Shaping a Minibinder Against a Bacterial Cupin

The surface covered by the binder ran across several β-strands and the loops beside them, mixing nonpolar side chains with exposed backbone and a few charged groups. It belonged to a bacterial Cupin 2 conserved barrel domain-containing protein, and the 63-residue minibinder lay against it mainly through its third helix. All structures and outcomes here were computed, and none was measured.

Target sequence: MSSFATRKLPDHPDVAAPDGSDVRILVGTERGNMAHFSLASGKTSKAIMHRTVDEVWYCVGGSGEMWRKDGEGEQVVELLEGTSLTIPVGTHFQFRAGSEGLQAVGVTMPPWPGEDEAVFVEGVW

Starting binder: SAEEDQDKAERLLEEAWREHGGEDARRALEDLRELRREGDEEKTQTVIFSAHFLAQKYGVPTN

Computed backbone of the complex, before any changes:
Amino acid sequence: MSSFATRKLPDHPDVAAPDGSDVRILVGTERGNMAHFSLASGKTSKAIMHRTVDEVWYCVGGSGEMWRKDGEGEQVVELLEGTSLTIPVGTHFQFRAGSEGLQAVGVTMPPWPGEDEAVFVEGVW
Amino acid sequence: SAEEDQDKAERLLEEAWREHGGEDARRALEDLRELRREGDEEKTQTVIFSAHFLAQKYGVPTN
């Protein structure tokens, strides 16, 4: 691969994520990679936990809610365009889309490692 | 179709392995083939998802 990577957001998803969101895989380096997630109007993701990666999100469109829970507590926050948040390793999380859907960009650090990473957990919705 | 998605994932993993030497892709291909024989739809989808990341890692076109 060249030392630089550039990708324009594709018109349609590459693949469905284990949580049920539609994913467009964007760009990455050895230390992290970026993907775009979309969830259709009124849909709720499956609840999951990451075994090894941290993830950060930036919401680029629509609206929704994110539930997060760890050993210290839990919260639900509103997702709006411009909202950013963390999903540290081991955090139980679930998100749902509002009436106009939800679109976000997420970065996992390190890059998504494989099939054992997403662990299904009990959600709240 | 689910069969088409599974076939595509195998092609991506095989190319990453054979053309680019991806040992992680070889292991994922073996897992995918076994999961397809067993009919485990949920775990198969997890490997399909990961296959697209492995394709990107090795520069394999996914369209």
């Amino acid at each position: 691969m060249s030392s630089f990577a550039t990708r324009k957001l594709p018109d349609h998803p590459d693949v469905a994520a284990p949580d049920g969101s539609d994913v467009r895989i964007l760009v990455g380096t050895e230390r992290g990679n970026m993907a775009h997630f979309s969830l259709a109007s009124g849909k709720t993701s499956k609840a999951i936990m990451h075994r090894t990666v941290d993830e950060v999100w930036y919401c680029v469109g629509g609206s929704g809610e994110m539930w997060r829970k760890d050993g210290e507590g839990e919260q639900v926050v509103e997702l709006l365009e411009g909202t950013s948040l963390t999903i540290p390793v081991g955090t139980h999380f679930q998100f749902r889309a509002g009436s106009e859907g939800l679109q976000a960009v997420g970065v996992t650090m390190p890059p998504w490692p494989g099939e054992d990473e997403a662990v299904f957990v009990e959600g709240v919705w | 179709s689910a069969e088409e998605d599974q076939d595509k994932a195998e092609r991506l993993l095989e190319e990453a392995w054979r053309e680019h030497g991806g040992e992680d892709a070889r292991r994922a291909l073996e897992d995918l083939r076994e999961l397809r024989r067993e009919g485990d739809e949920e775990k198969t989808q997890t490997v399909i998802f990961s296959a697209h990341f492995l394709a990107q890692k090795y520069g394999v076109p996914t369209n």

Each step applied one or two mutations to the running best. In the first, introducing E to Q at position 42 and T to L at position 62 raised predicted binding. On helix 3, Q42 still lay against target F120 but gave up a salt bridge to target K46. In the binder's tail, T62 had only grazed target D14, whereas L62 settled against nonpolar I25. This step alone could not separate the two effects, and both mutations were carried forward.

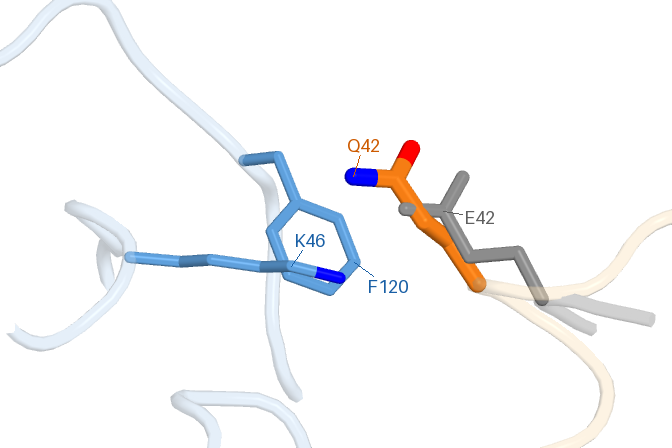
E to Q at position 42 near target K46 and F120, with the old side chain gray, the new one orange and target residues blue. Dashes in these pictures mark polar contacts in a single prediction; the description keeps to bonds found in a majority of the models.

With T to F at position 46, the running best remained the better predicted binder. The threonine had rested on target P18, and the phenylalanine reached E115 and A118 as well. Broader contact was no advantage, perhaps because the ring crowded an acidic loop.

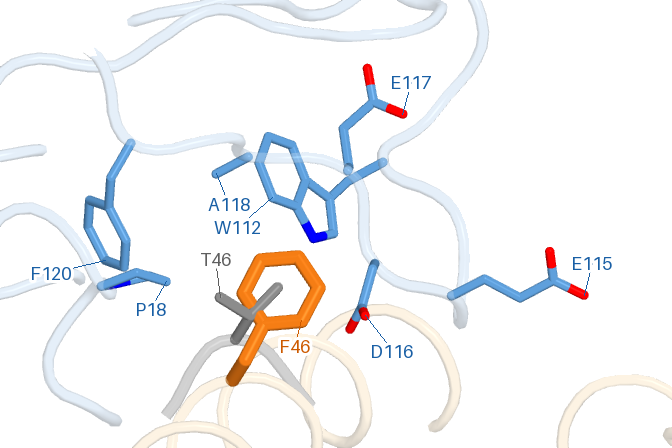
T to F at position 46, with target P18, E115 and A118.

Modelled binding went up with S to Y at position 50, and the mutation was kept. The serine's hydrogen bond to target W112 disappeared, but the tyrosine preserved one to the backbone of P113 and spread its contact from G114 to P113 and E115. Binder T46 also gained a hydrogen bond to the E115 backbone. A flat ring probably suited this loop, where glycine left the main chain accessible.

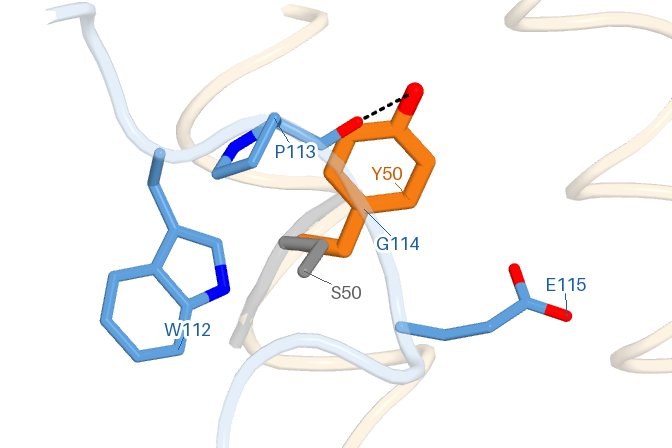
S to Y at position 50, beside target W112, P113, G114 and E115.

Under F to Y at position 53, computed binding was far worse. Both rings touched target I25, N33 and W112, so the contacts did not explain the loss. The added hydroxyl may have been buried without a good hydrogen-bonding partner.

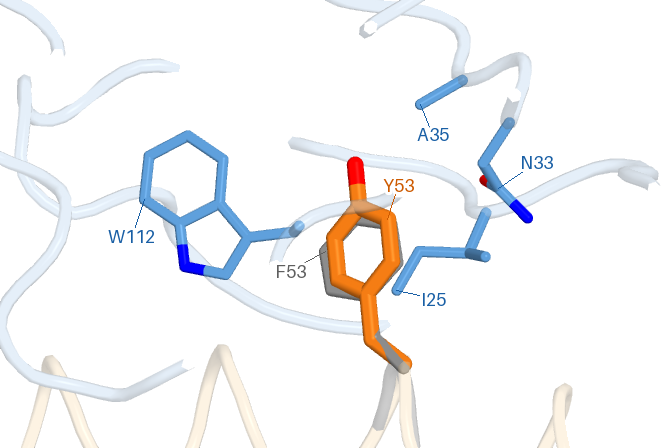
F to Y at position 53, among target I25, N33, A35 and W112.

Introducing D to R at position 31, in helix 2, left predicted binding about the same. The aspartate had sat against target E115, a like charge, while the arginine hardly reached it. Any relief of repulsion may have been offset by the loss of a hydrogen bond between binder Q56 and target N33. The running best was unchanged.

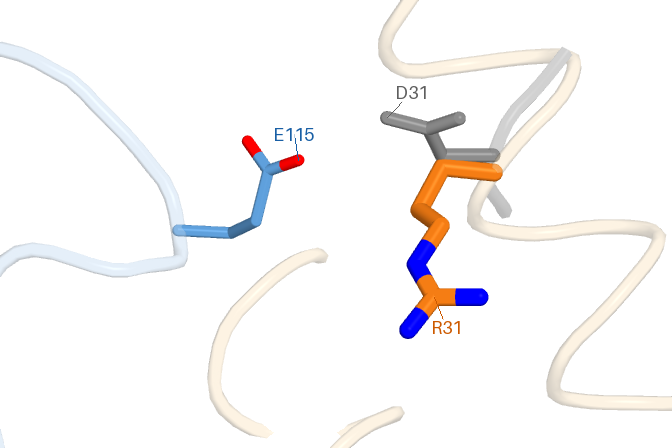
D to R at position 31, near target E115.

The running best was predicted to bind far better than a variant with T to A at position 46. Threonine had touched target P18 and hydrogen-bonded to the backbone of E115; with alanine, the binder could not be placed reliably. Since phenylalanine had also lost here, the site seemed to favor a compact side chain able to hydrogen-bond.

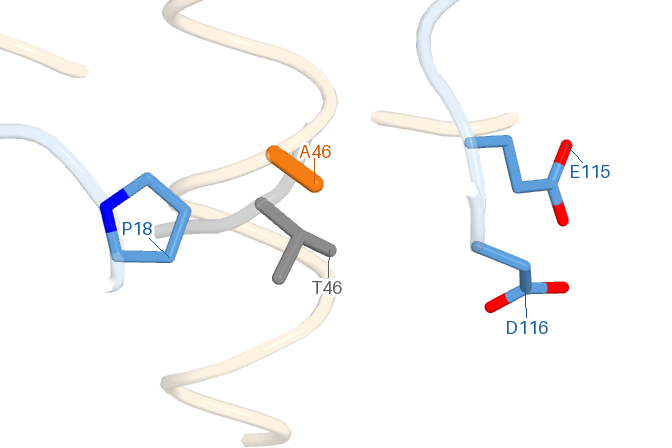
T to A at position 46, with target P18, E115 and D116.

Predicted binding rose when D to R at position 31 was paired with Q to E at position 42, and both were carried forward. E42 recovered its salt bridge to target K46 while staying on F120, and R31 again only brushed E115. Because the arginine alone had been neutral, the comparison pointed to the glutamate, at least alongside R31. It also suggested that L62 had supplied the gain in the first step.

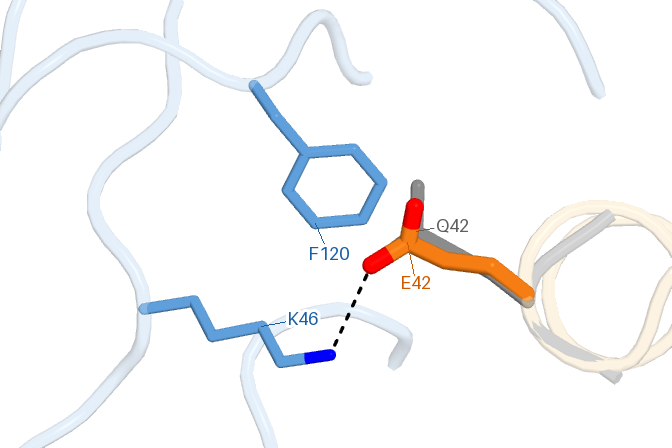
Q to E at position 42, beside target K46 and F120.

Under K to F at position 57, late in helix 3, modelled binding was worse. The phenylalanine lay against target M1, which the lysine had scarcely reached, but binder T46 lost its hydrogen bond to the target backbone. Contact with a probably mobile chain end may have been poor compensation.

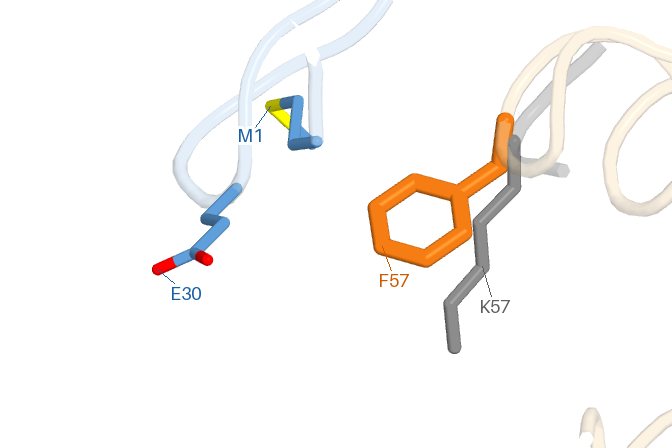
K to F at position 57, with target M1 and E30.

Introducing F to Y at position 49 raised computed binding and gave a new running best. Either ring nestled among target V15, A17, P18, V23 and W112, and elsewhere binder Q56 gained contact with target V27. The ring's unchanged neighbors offered no clear explanation, although this site apparently accommodated a hydroxyl that position 53 had not.

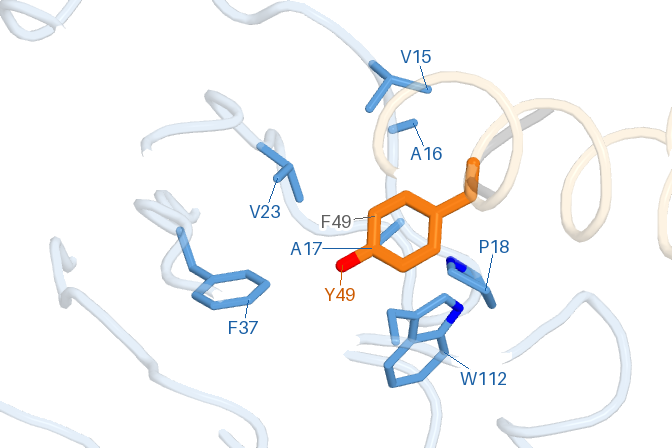
F to Y at position 49, among target V15, A17, P18, V23 and W112.

With V to R at position 47 and H to W at position 52, the running best remained by far the stronger predicted binder. V47 had touched target E115, and H52 had lain across D14, V15 and I25, but the variant had no dependable bound arrangement. Either larger side chain might have disrupted the fit.

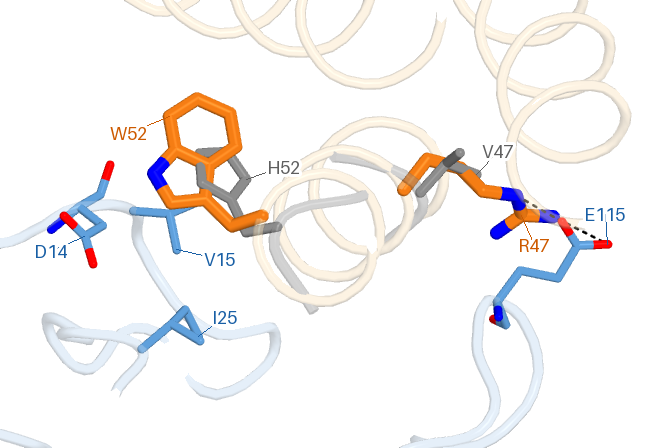
V to R at position 47 and H to W at position 52, with target D14, V15, I25 and E115.

Expected binding went down with Y to E at position 50. The glutamate still touched target G114 but left P113, hydrogen-bonding instead to the backbone of E115, while binder T46 and V47 lost contacts. Removing the ring and bringing a negative charge near E115 were both plausible costs.

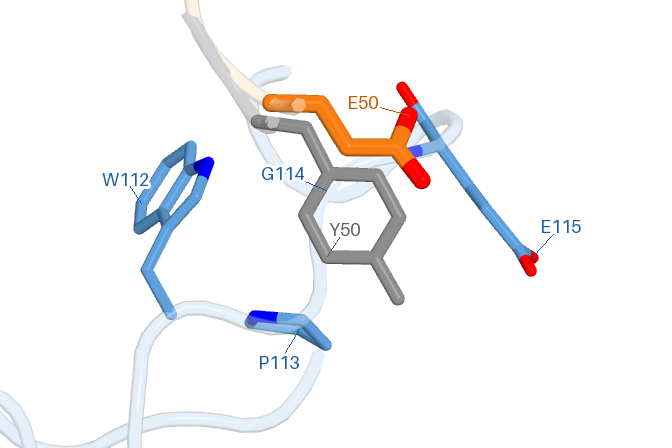
Y to E at position 50, beside target P113, G114 and E115.

Under I to Y at position 48, predicted binding was far worse. The tyrosine pressed against target V15, which the isoleucine had only skimmed, but binder T46 parted from target P18 and binder F53 from target A35. The extra bulk may have shifted helix 3 out of its preferred seat.

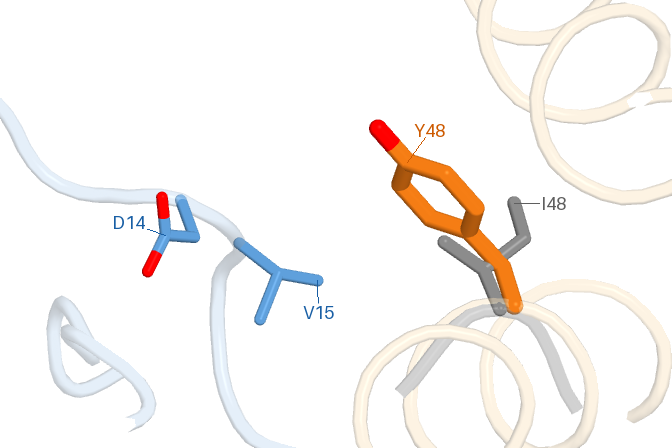
I to Y at position 48, near target D14 and V15.

Introducing Y to I at position 50 with F to Y at position 53 sharply lowered modelled binding. The original rings had covered the target's P113 loop and the patch around I25 and W112, whereas the variant's placement was uncertain. Y53 had already been costly alone, so the isoleucine's share could not be judged.

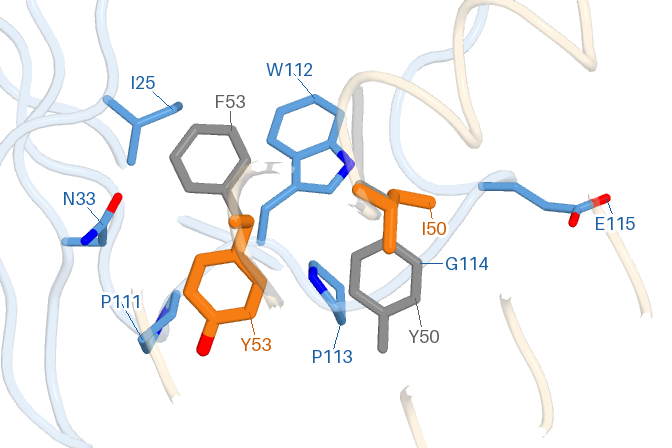
Y to I at position 50 and F to Y at position 53, with target I25, N33, W112 and P113.

Against Y to N at position 50 with F to L at position 53, the running best was predicted to bind far better. N50 hydrogen-bonded to target W112 but lost P113, and L53 kept I25 and W112 but no longer reached N33 or A35. A new salt bridge from binder R27 to target E115 did not make up the difference. Together, the smaller side chains probably covered too little surface.

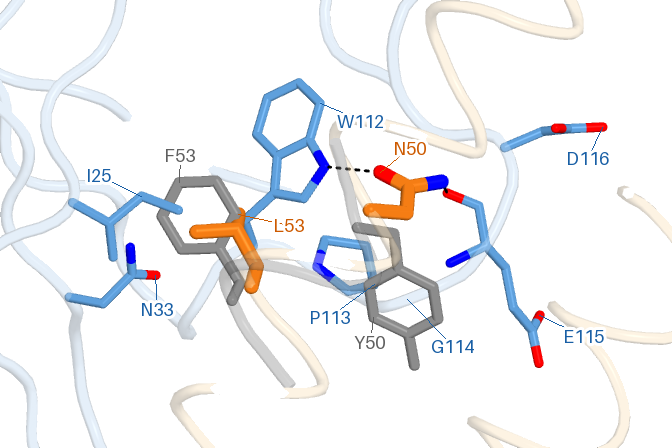
Y to N at position 50 and F to L at position 53, with target I25, N33, W112 and G114.

Computed binding fell steeply with Q to E at position 56 and L to F at position 62. Both original residues had rested on target I25, with Q56 also on V27, and the variant could not be positioned with confidence. A charge beside nonpolar side chains, an oversized ring, or both could have been responsible.

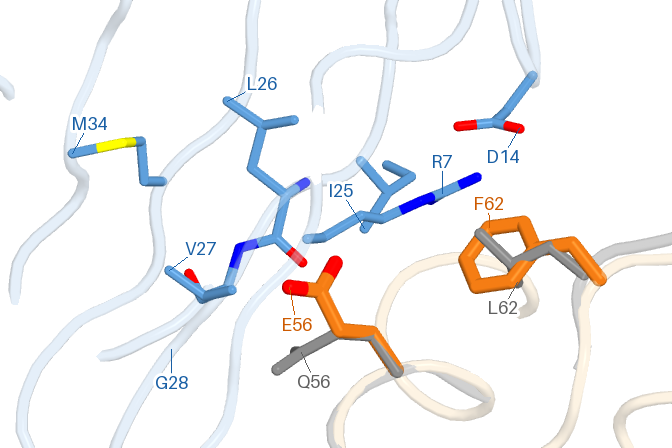
Q to E at position 56 and L to F at position 62, laid onto the earlier design's pose near target I25 and V27.

Under Y to K at position 49, predicted binding was far worse, and no reliable pose emerged. The tyrosine had filled the nonpolar hollow formed by target V15, A17, P18, V23 and W112. A flexible, charged lysine would be expected to fill it poorly and to pay heavily for shedding water.

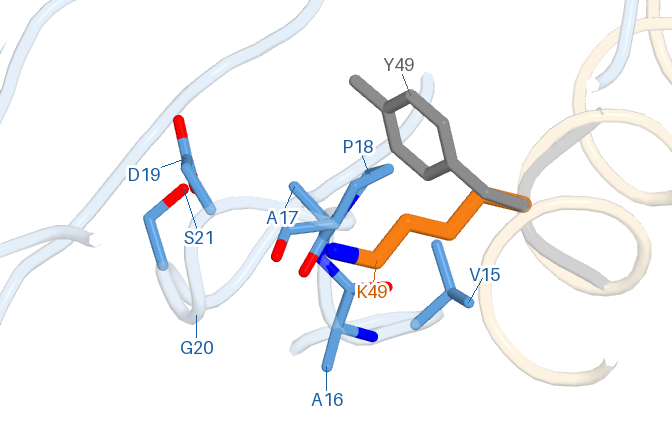
Y to K at position 49, laid onto the earlier design's pose near target V15, A17 and P18.

The best design overall came from the ninth step. It differed from the start by R31, Y49, Y50 and L62, had a confidently modelled interface, and was predicted to bind far better.

Final binder: SAEEDQDKAERLLEEAWREHGGEDARRALERLRELRREGDEEKTQTVIYYAHFLAQKYGVPLN

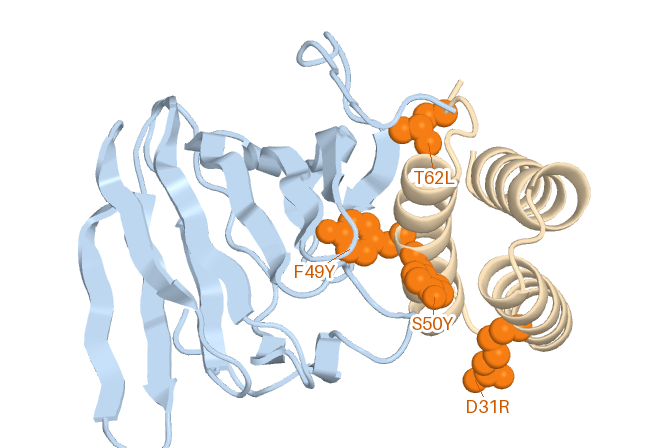
The final complex, with the target pale blue, the binder pale orange and side chains that differ from the start as orange spheres.

The predictions favored a binder with three aromatic side chains at the center of helix 3: tyrosine at 49 in the nonpolar hollow, tyrosine at 50 along target P113 and G114, and phenylalanine at 53 against target I25 and W112. Around them, they favored glutamate at 42 to pair with target K46, threonine at 46 to meet the loop backbone, and probably leucine at 62 against target I25. Binder Q45, V47, H52 and Q56 completed the interface, though none was varied alone.

The changes to avoid, by these predictions, were lysine at 49, glutamate at 50, tyrosine at 53, alanine at 46, and smaller residues at 50 and 53 together. Rings at 46, 48 and 57 were also disfavored, since each added local contact yet lowered predicted binding.